The starting design was a 65-residue minibinder that rested its second and third helices against a class I SAM-dependent methyltransferase from Alphaproteobacteria. All structures and binding outcomes described here were computed, and none was measured in an assay.

Target sequence: MSPAKPASLFDGSDEMFRREASRSRVYGEYGMGASSRWVLSNTDALVLAVDTSEEWVLSVRSAFADEPRLRAQWVDVGPVGEWGRPVSMAKRDAFPSYLSSIWDHAEQPDLVLVDGRFRVASFLTSLLRAKPGTRIIFDDYMNRPHYHVADEVLPSIEHCGRQALFVVPEWIDRPVIDRLRDRFIFVID

Starting binder sequence: MSVIEEMKELAKDPEAREIVEAMLYSTKYSDLKSKKAKEKELRIYYKYLKEYLKDLKKKKKKKKK

This is the structural model for those sequences.
Amino acid sequence: MSPAKPASLFDGSDEMFRREASRSRVYGEYGMGASSRWVLSNTDALVLAVDTSEEWVLSVRSAFADEPRLRAQWVDVGPVGEWGRPVSMAKRDAFPSYLSSIWDHAEQPDLVLVDGRFRVASFLTSLLRAKPGTRIIFDDYMNRPHYHVADEVLPSIEHCGRQALFVVPEWIDRPVIDRLRDRFIFVID
Amino acid sequence: MSVIEEMKELAKDPEAREIVEAMLYSTKYSDLKSKKAKEKELRIYYKYLKEYLKDLKKKKKKKKK
């Protein structure tokens, strides 16, 4: 009988995430929490992170006070409920800033975690902004069929627990992806 | 009128059609546990889309020519 495994960073399995994060030099993160803390504690990566929850941003900043590798941004979308969901659309003009936040640095992510709000739009923004070869992990992908429009744009290459891995190709259909991103910015999930 | 019917009515506007399709698809296949929760989510989306379409009309009126 095998010994019990340590607690996972995500529902399901975190083995693919830990493998990819250990290889990353610049880690981009939509949605902060246990993953942010793990990367800061277990790798040397620069962490470029964004969250709609001010509480989550402050929590990670407090745990890693004066940490130069952490660049976290709170994007104020108005009052939020569970998992940082905006309770109204009054501040919808800020939604594009959420999507662009991890990309508005001189250093560009080589790994992106999609684990926040606007996940389809965050994924599509990452395709538009990333260099070819950039890796994207989409959390809760396997268990939520409405995210599977992403496979129609770019097939995932690996699945682990609830996560799917994508690799940005040399060529993408930018007008099509841009149009899809503009529609999915209205979808908060 | 149900919120789904209201959303479909908004979809007759070409500026809204594909957005409504994304919102309805996302809510239908979400992991929300009840019909009531899904209807509440759609009501939030409906308000959002109406605000967006109102803002779009204002921008078009300000445009010269």

Binder helix 2 lay along target P145, H146, R183, F184, F186 and V187. Helix 3 covered target M89 and F186 to I188, and its acidic residues paired with target R85 and R92. Each step made replacements in the binder and was compared with the working design, the best one up to that point.

Step 1 combined E41V and Y45F in helix 3. E41 had formed a salt bridge with target R85, while Y45 had touched target M89, V187 and I188 and hydrogen-bonded to the I188 backbone. The pair likely disfavored complex formation strongly and was dropped. No reliable pose emerged. Phenylalanine lacks the hydroxyl needed for that hydrogen bond, a plausible cause, although the two replacements were not separated.

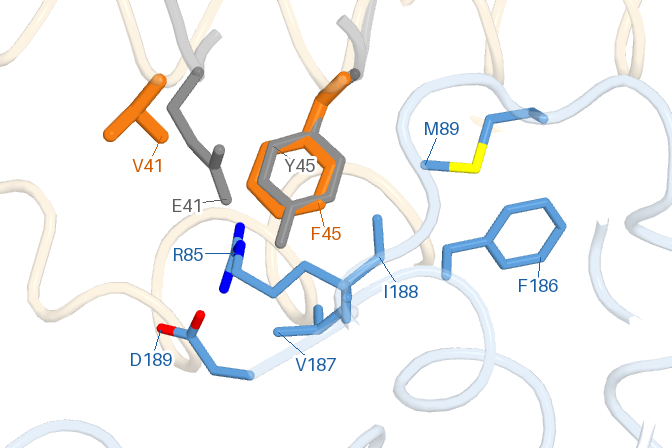
Y45F and E41V laid onto the earlier pose, with old side chains gray, new ones orange, and target residues including R85 and I188 blue. Here and below, any dashes link polar atoms that lie close in one sampled model; the description keeps to bonds found in a majority of the models.

Step 2 introduced Y48L and E51R. Y48 had rested against target M89, R92 and F186, and E51 had paired with R92. Basically, the replacements pushed predicted binding downward and were not kept. The variant could not be placed with confidence. Loss of the ring, a new positive charge facing R92, or both may have been responsible.

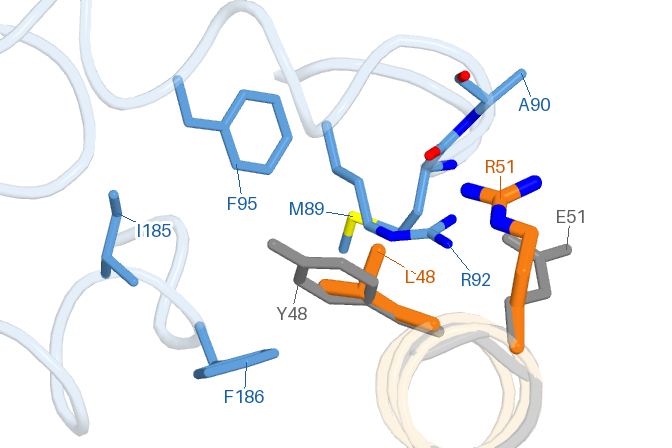
Y48L and E51R laid onto the earlier pose, near target M89, R92 and F186.

Step 3 tested M23Q in helix 2, where methionine had contacted target F186. It would seem that M23Q left predicted affinity lower, so methionine stayed. The bound arrangement was uncertain, but a polar amide was probably a poorer neighbor for the phenyl ring.

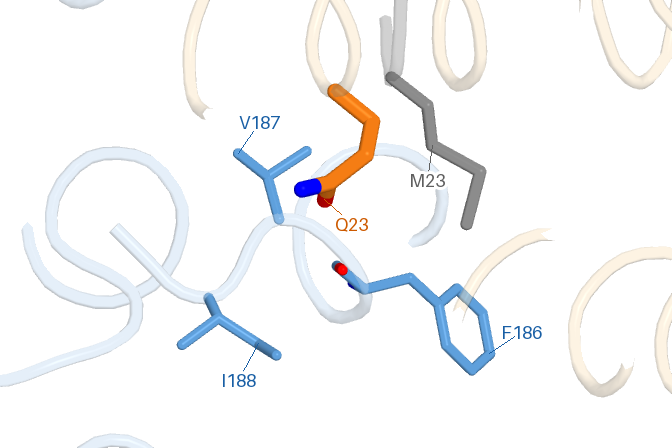
M23Q beside target F186, V187 and I188.

Step 4 made Y29T at the end of helix 2, where tyrosine had leaned on target P145 and H146. Binding was computed for Y29T, which helped greatly and entered the working design. Threonine hydrogen-bonded to H146. Binder L32 and I44 gained contacts with target R85 and V87, respectively, while binder I19 left target F186. A small polar side chain may have suited the histidine and let the binder settle more favorably.

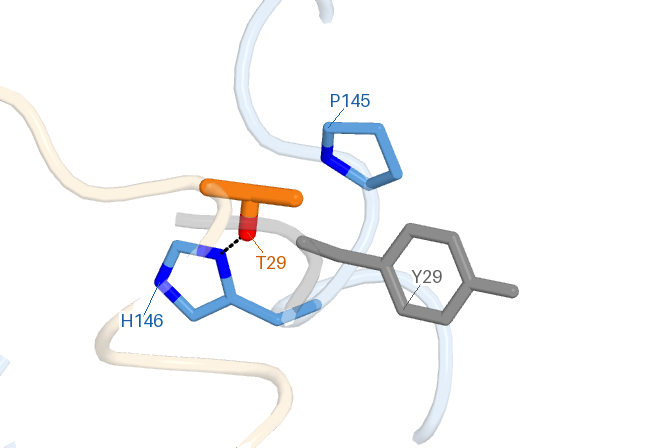
Y29T beside target P145 and H146.

Step 5 paired S30Y, at a loop residue touching target D189, with Y45M, at the tyrosine that met target M89, V187 and I188. Here the replacements lowered predicted binding sharply and were discarded. The binder shifted, Y30 found no lasting partner, and M45 only grazed V187. As in step 1, the hydrogen bond to the I188 backbone was forfeited, which suggested, without isolating it, a need for tyrosine at position 45.

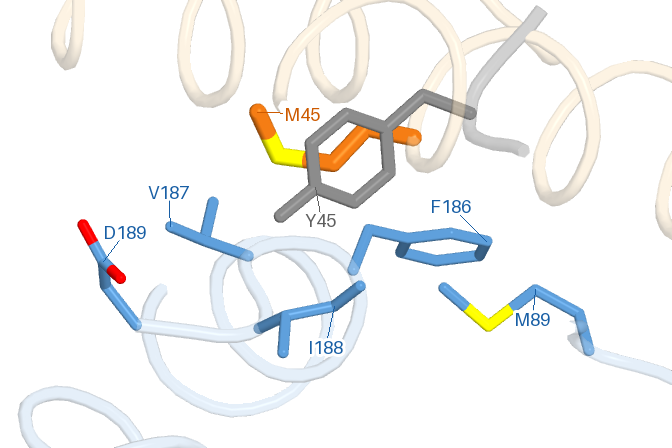
Y45M with target M89 and F186 to D189.

Step 6 combined M23L and Y48F. Both old residues had touched target F186, and Y48 had also reached target M89 and R92. The pair likely disfavored complex formation by a wide margin and was set aside. F48 kept the tyrosine's partners, but L23 met target V187 instead of F186, and binder Y45 lost V187. Even conservative replacements may thus have disturbed the fit around this hydrophobic patch.

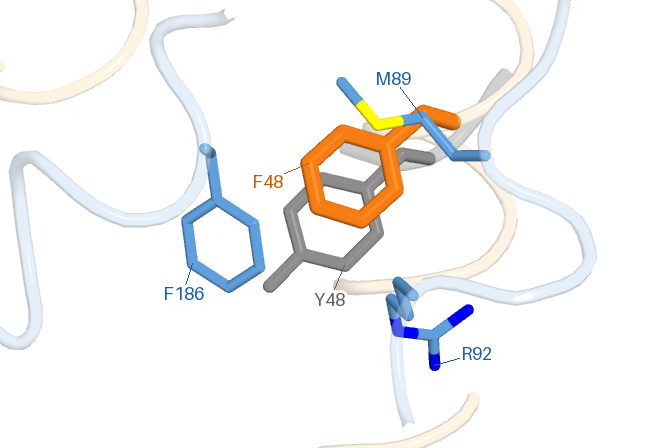
Y48F against target M89, R92 and F186.

Step 7 introduced A16V and I44F. A16 sat in a loop without steady target contact, whereas I44 in helix 3 lay against target V87, S88 and M89. Basically, the pair pushed modelled binding downward, and the working design stood. F44 additionally reached target I188, binder I19 moved from target R183 to F186, and binder D55 paired with target R92. However, binder Y25 lost target P145, and binder T29 lost its hydrogen bond to H146. Those losses may have outweighed the gains.

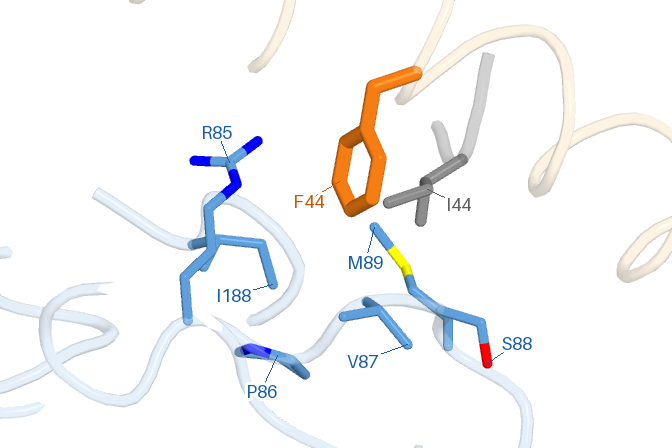
I44F with target R85 to M89 and I188.

Step 8 made I19D and Y25I in helix 2. I19 had touched target R183, and Y25 had covered target P145 and H146. It would seem that the pair left predicted affinity far lower, and neither replacement was retained. D19 formed a salt bridge with R183, while I25 held only H146. The new ion pair apparently did not repay the lost nonpolar packing, perhaps because charged groups must shed water to enter an interface.

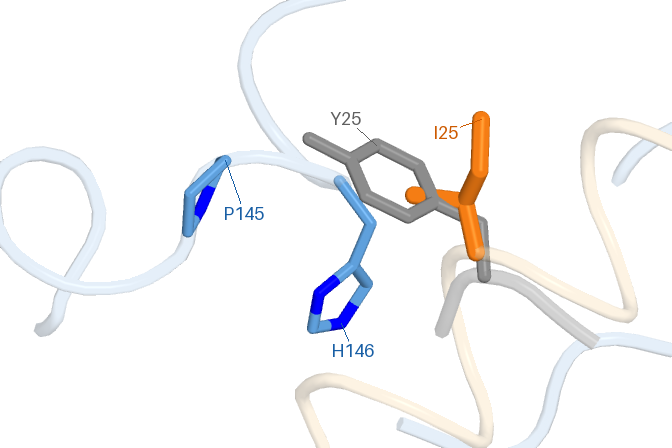
Y25I beside target P145 and H146.

Step 9 tested E41D alone, at the glutamate that paired with target R85 and, in the working design, also touched target I188. Binding was computed for E41D, which hurt it severely, so glutamate remained. Aspartate preserved the salt bridge but no longer reached I188, and binder I19 lost target R183. With charge unchanged, the shorter side chain probably compromised packing or strained the pose.

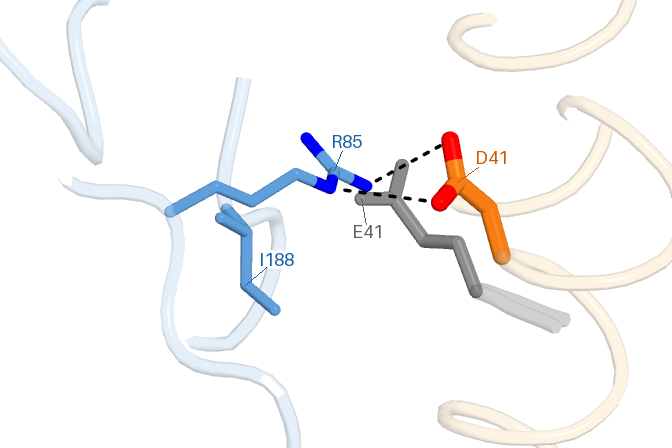
E41D with target R85 and I188.

Step 10 combined D13E, M23L, I44F and Y48F. Loop residue D13 had no steady partner. On the target, M23 had touched F186, I44 had touched V87 to M89, and Y48 had touched M89, R92 and F186. Here the set raised predicted binding, and all four replacements were carried forward. L23 now spanned target F186 and V187, F44 added I188, and F48 kept the tyrosine's partners. The other gains and losses of step 7 recurred, so those losses alone could not explain that step, and binder S26 also gained target V187. Three of these replacements had belonged to unfavorable pairs, suggesting that the hydrophobic residues fitted as a group, although a contribution from D13E could not be excluded.

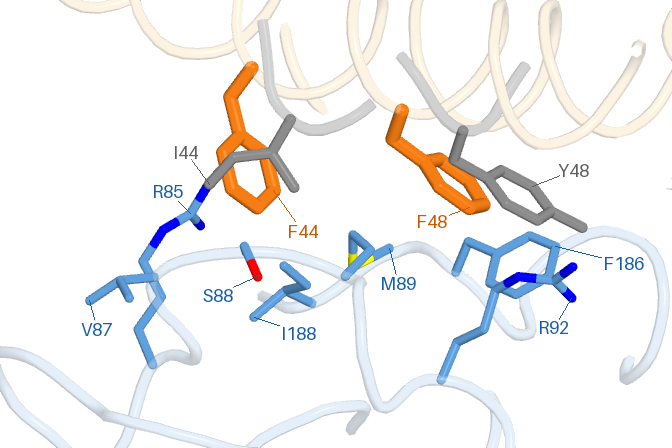
I44F and Y48F with target residues including V87, M89, R92, F186 and I188.

Step 11 introduced A16V in the loop and L24I in helix 2, neither position being in steady contact with the target. The pair likely favored complex formation and joined the working design. Neither new residue engaged the target, so the contacts did not explain the gain.

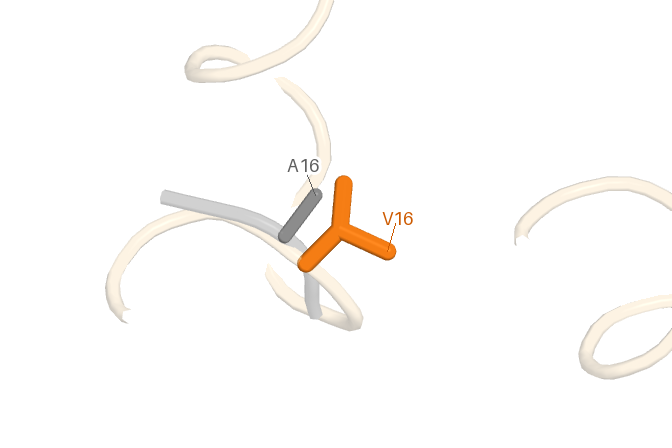
A16V, with no target residue near enough to be drawn.

Step 12 made T29Q and F48Q. T29 had rested on target H146, and F48 on target M89, R92 and F186. Basically, the two glutamines pushed expected binding downward and were rejected. Q29 still touched H146. Q48 met target S88 and M89 and hydrogen-bonded to the M89 backbone, but gave up R92 and F186. Nearby packing rearranged, with binder L23 losing F186 and binder L49 gaining it, among other shifts. The hydrogen bond may have been poor compensation for a ring that bridged the patch.

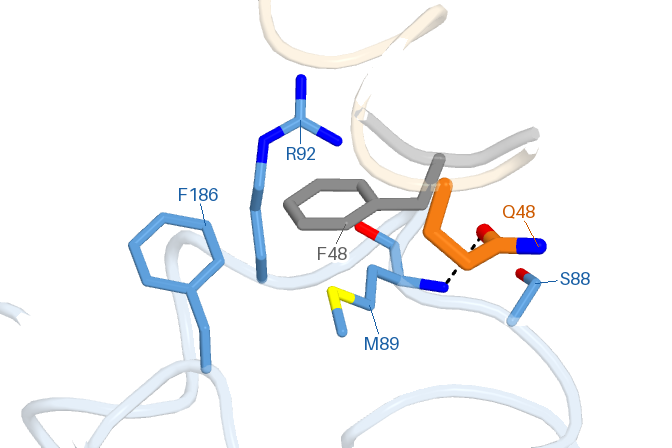
F48Q with target S88, M89, R92 and F186.

Step 13 tested E41N. By then E41 paired with target R85 but no longer touched I188. It would seem that E41N left predicted affinity about where it was, and the working design kept glutamate. Asparagine lost the salt bridge and merely brushed target D189. The bridge therefore appeared dispensable in this background, consistent with step 9, where keeping it had not been enough.

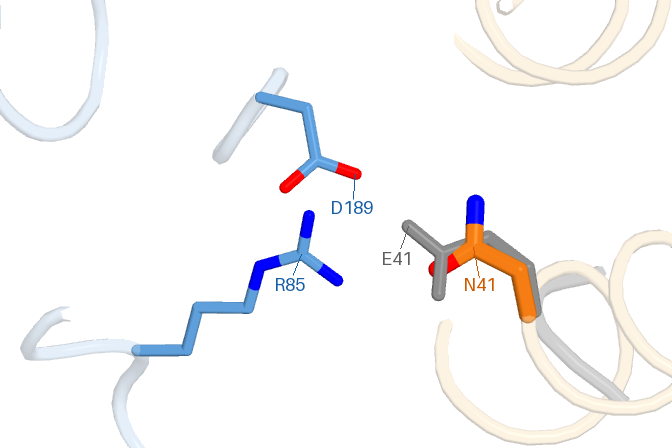
E41N with target R85 and D189.

Step 14 combined E18D, Y25F, D31I and F48M. E18 had formed salt bridges with target R179 and R183, and D31 with target R144. Y25 had touched target H146 and F184, and F48 had spanned target M89, R92 and F186. Binding was computed for the set, which hurt it and was not adopted. F25 kept its partners, but D18 lost R179, I31 touched R144 without pairing charges, and M48 lost R92. Binder T29 gained a hydrogen bond to the H146 backbone, and binder Y45 gained M89. Weaker engagement of the target's arginines was a possible cause, though no single replacement could be blamed.

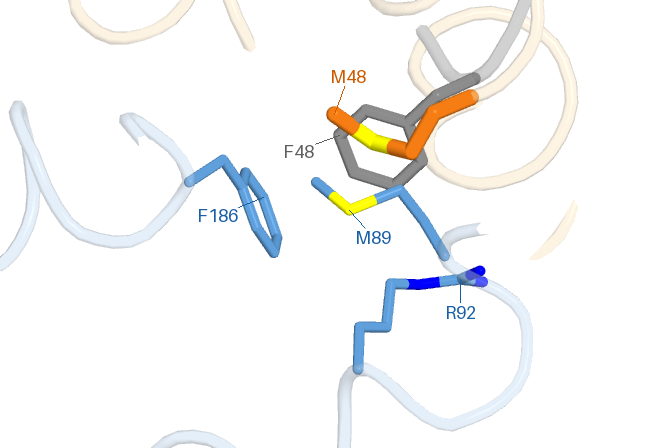
F48M against target M89, R92 and F186.

Step 15 introduced I4K and A11L in helix 1, T29N in helix 2 and K40E in helix 3. Only T29 had steadily touched the target, at H146. Here the set kept predicted binding roughly steady and was not carried forward. N29 contacted target P145 and H146, with a backbone-to-backbone hydrogen bond to the latter, while the other three stayed unengaged. Position 29 seemed to tolerate another small polar residue.

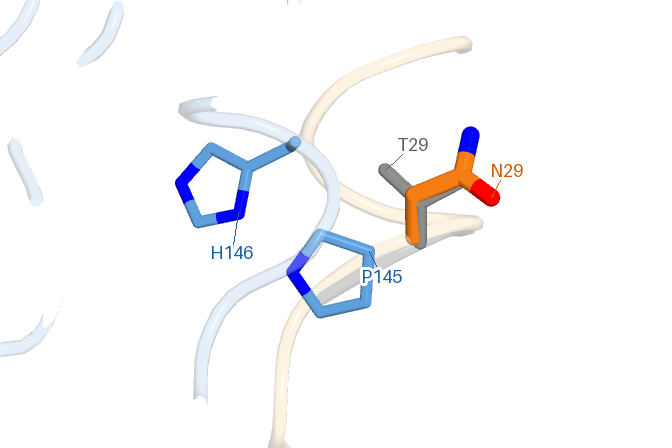
T29N beside target P145 and H146.

The best design overall came from step 11 and carried D13E, A16V, M23L, L24I, Y29T, I44F and Y48F. It was predicted to bind far better than the start, with a confidently modelled interface.

Final binder sequence: MSVIEEMKELAKEPEVREIVEALIYSTKTSDLKSKKAKEKELRFYYKFLKEYLKDLKKKKKKKKK

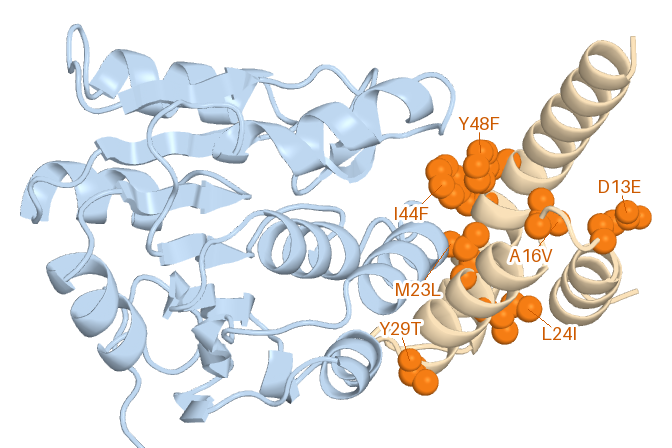
The final complex, with the target pale blue, the binder pale orange and side chains that differ from the start as orange spheres.

Taken together, the predictions favored a binder that covered target V87, M89 and F186 to I188 with closely fitted hydrophobic side chains. Binder L23, F44 and F48 served when introduced together, flanked by I19 and Y52 and by Y45 with its hydrogen bond to the target backbone. Opposite target H146, a small polar residue at binder position 29 gave the clearest single gain, beside a retained ring at position 25. Acidic binder residues 18, 31 and 55 faced the target's arginines, though their individual worth was untested, and position 41 accepted glutamate or asparagine. The predictions argued against glutamine at 23 and aspartate at 41. Less certainly, because the evidence came from combined replacements, they also argued against removing Y45, giving up the ring at 48, or trading packing at 19 and 25 for a salt bridge.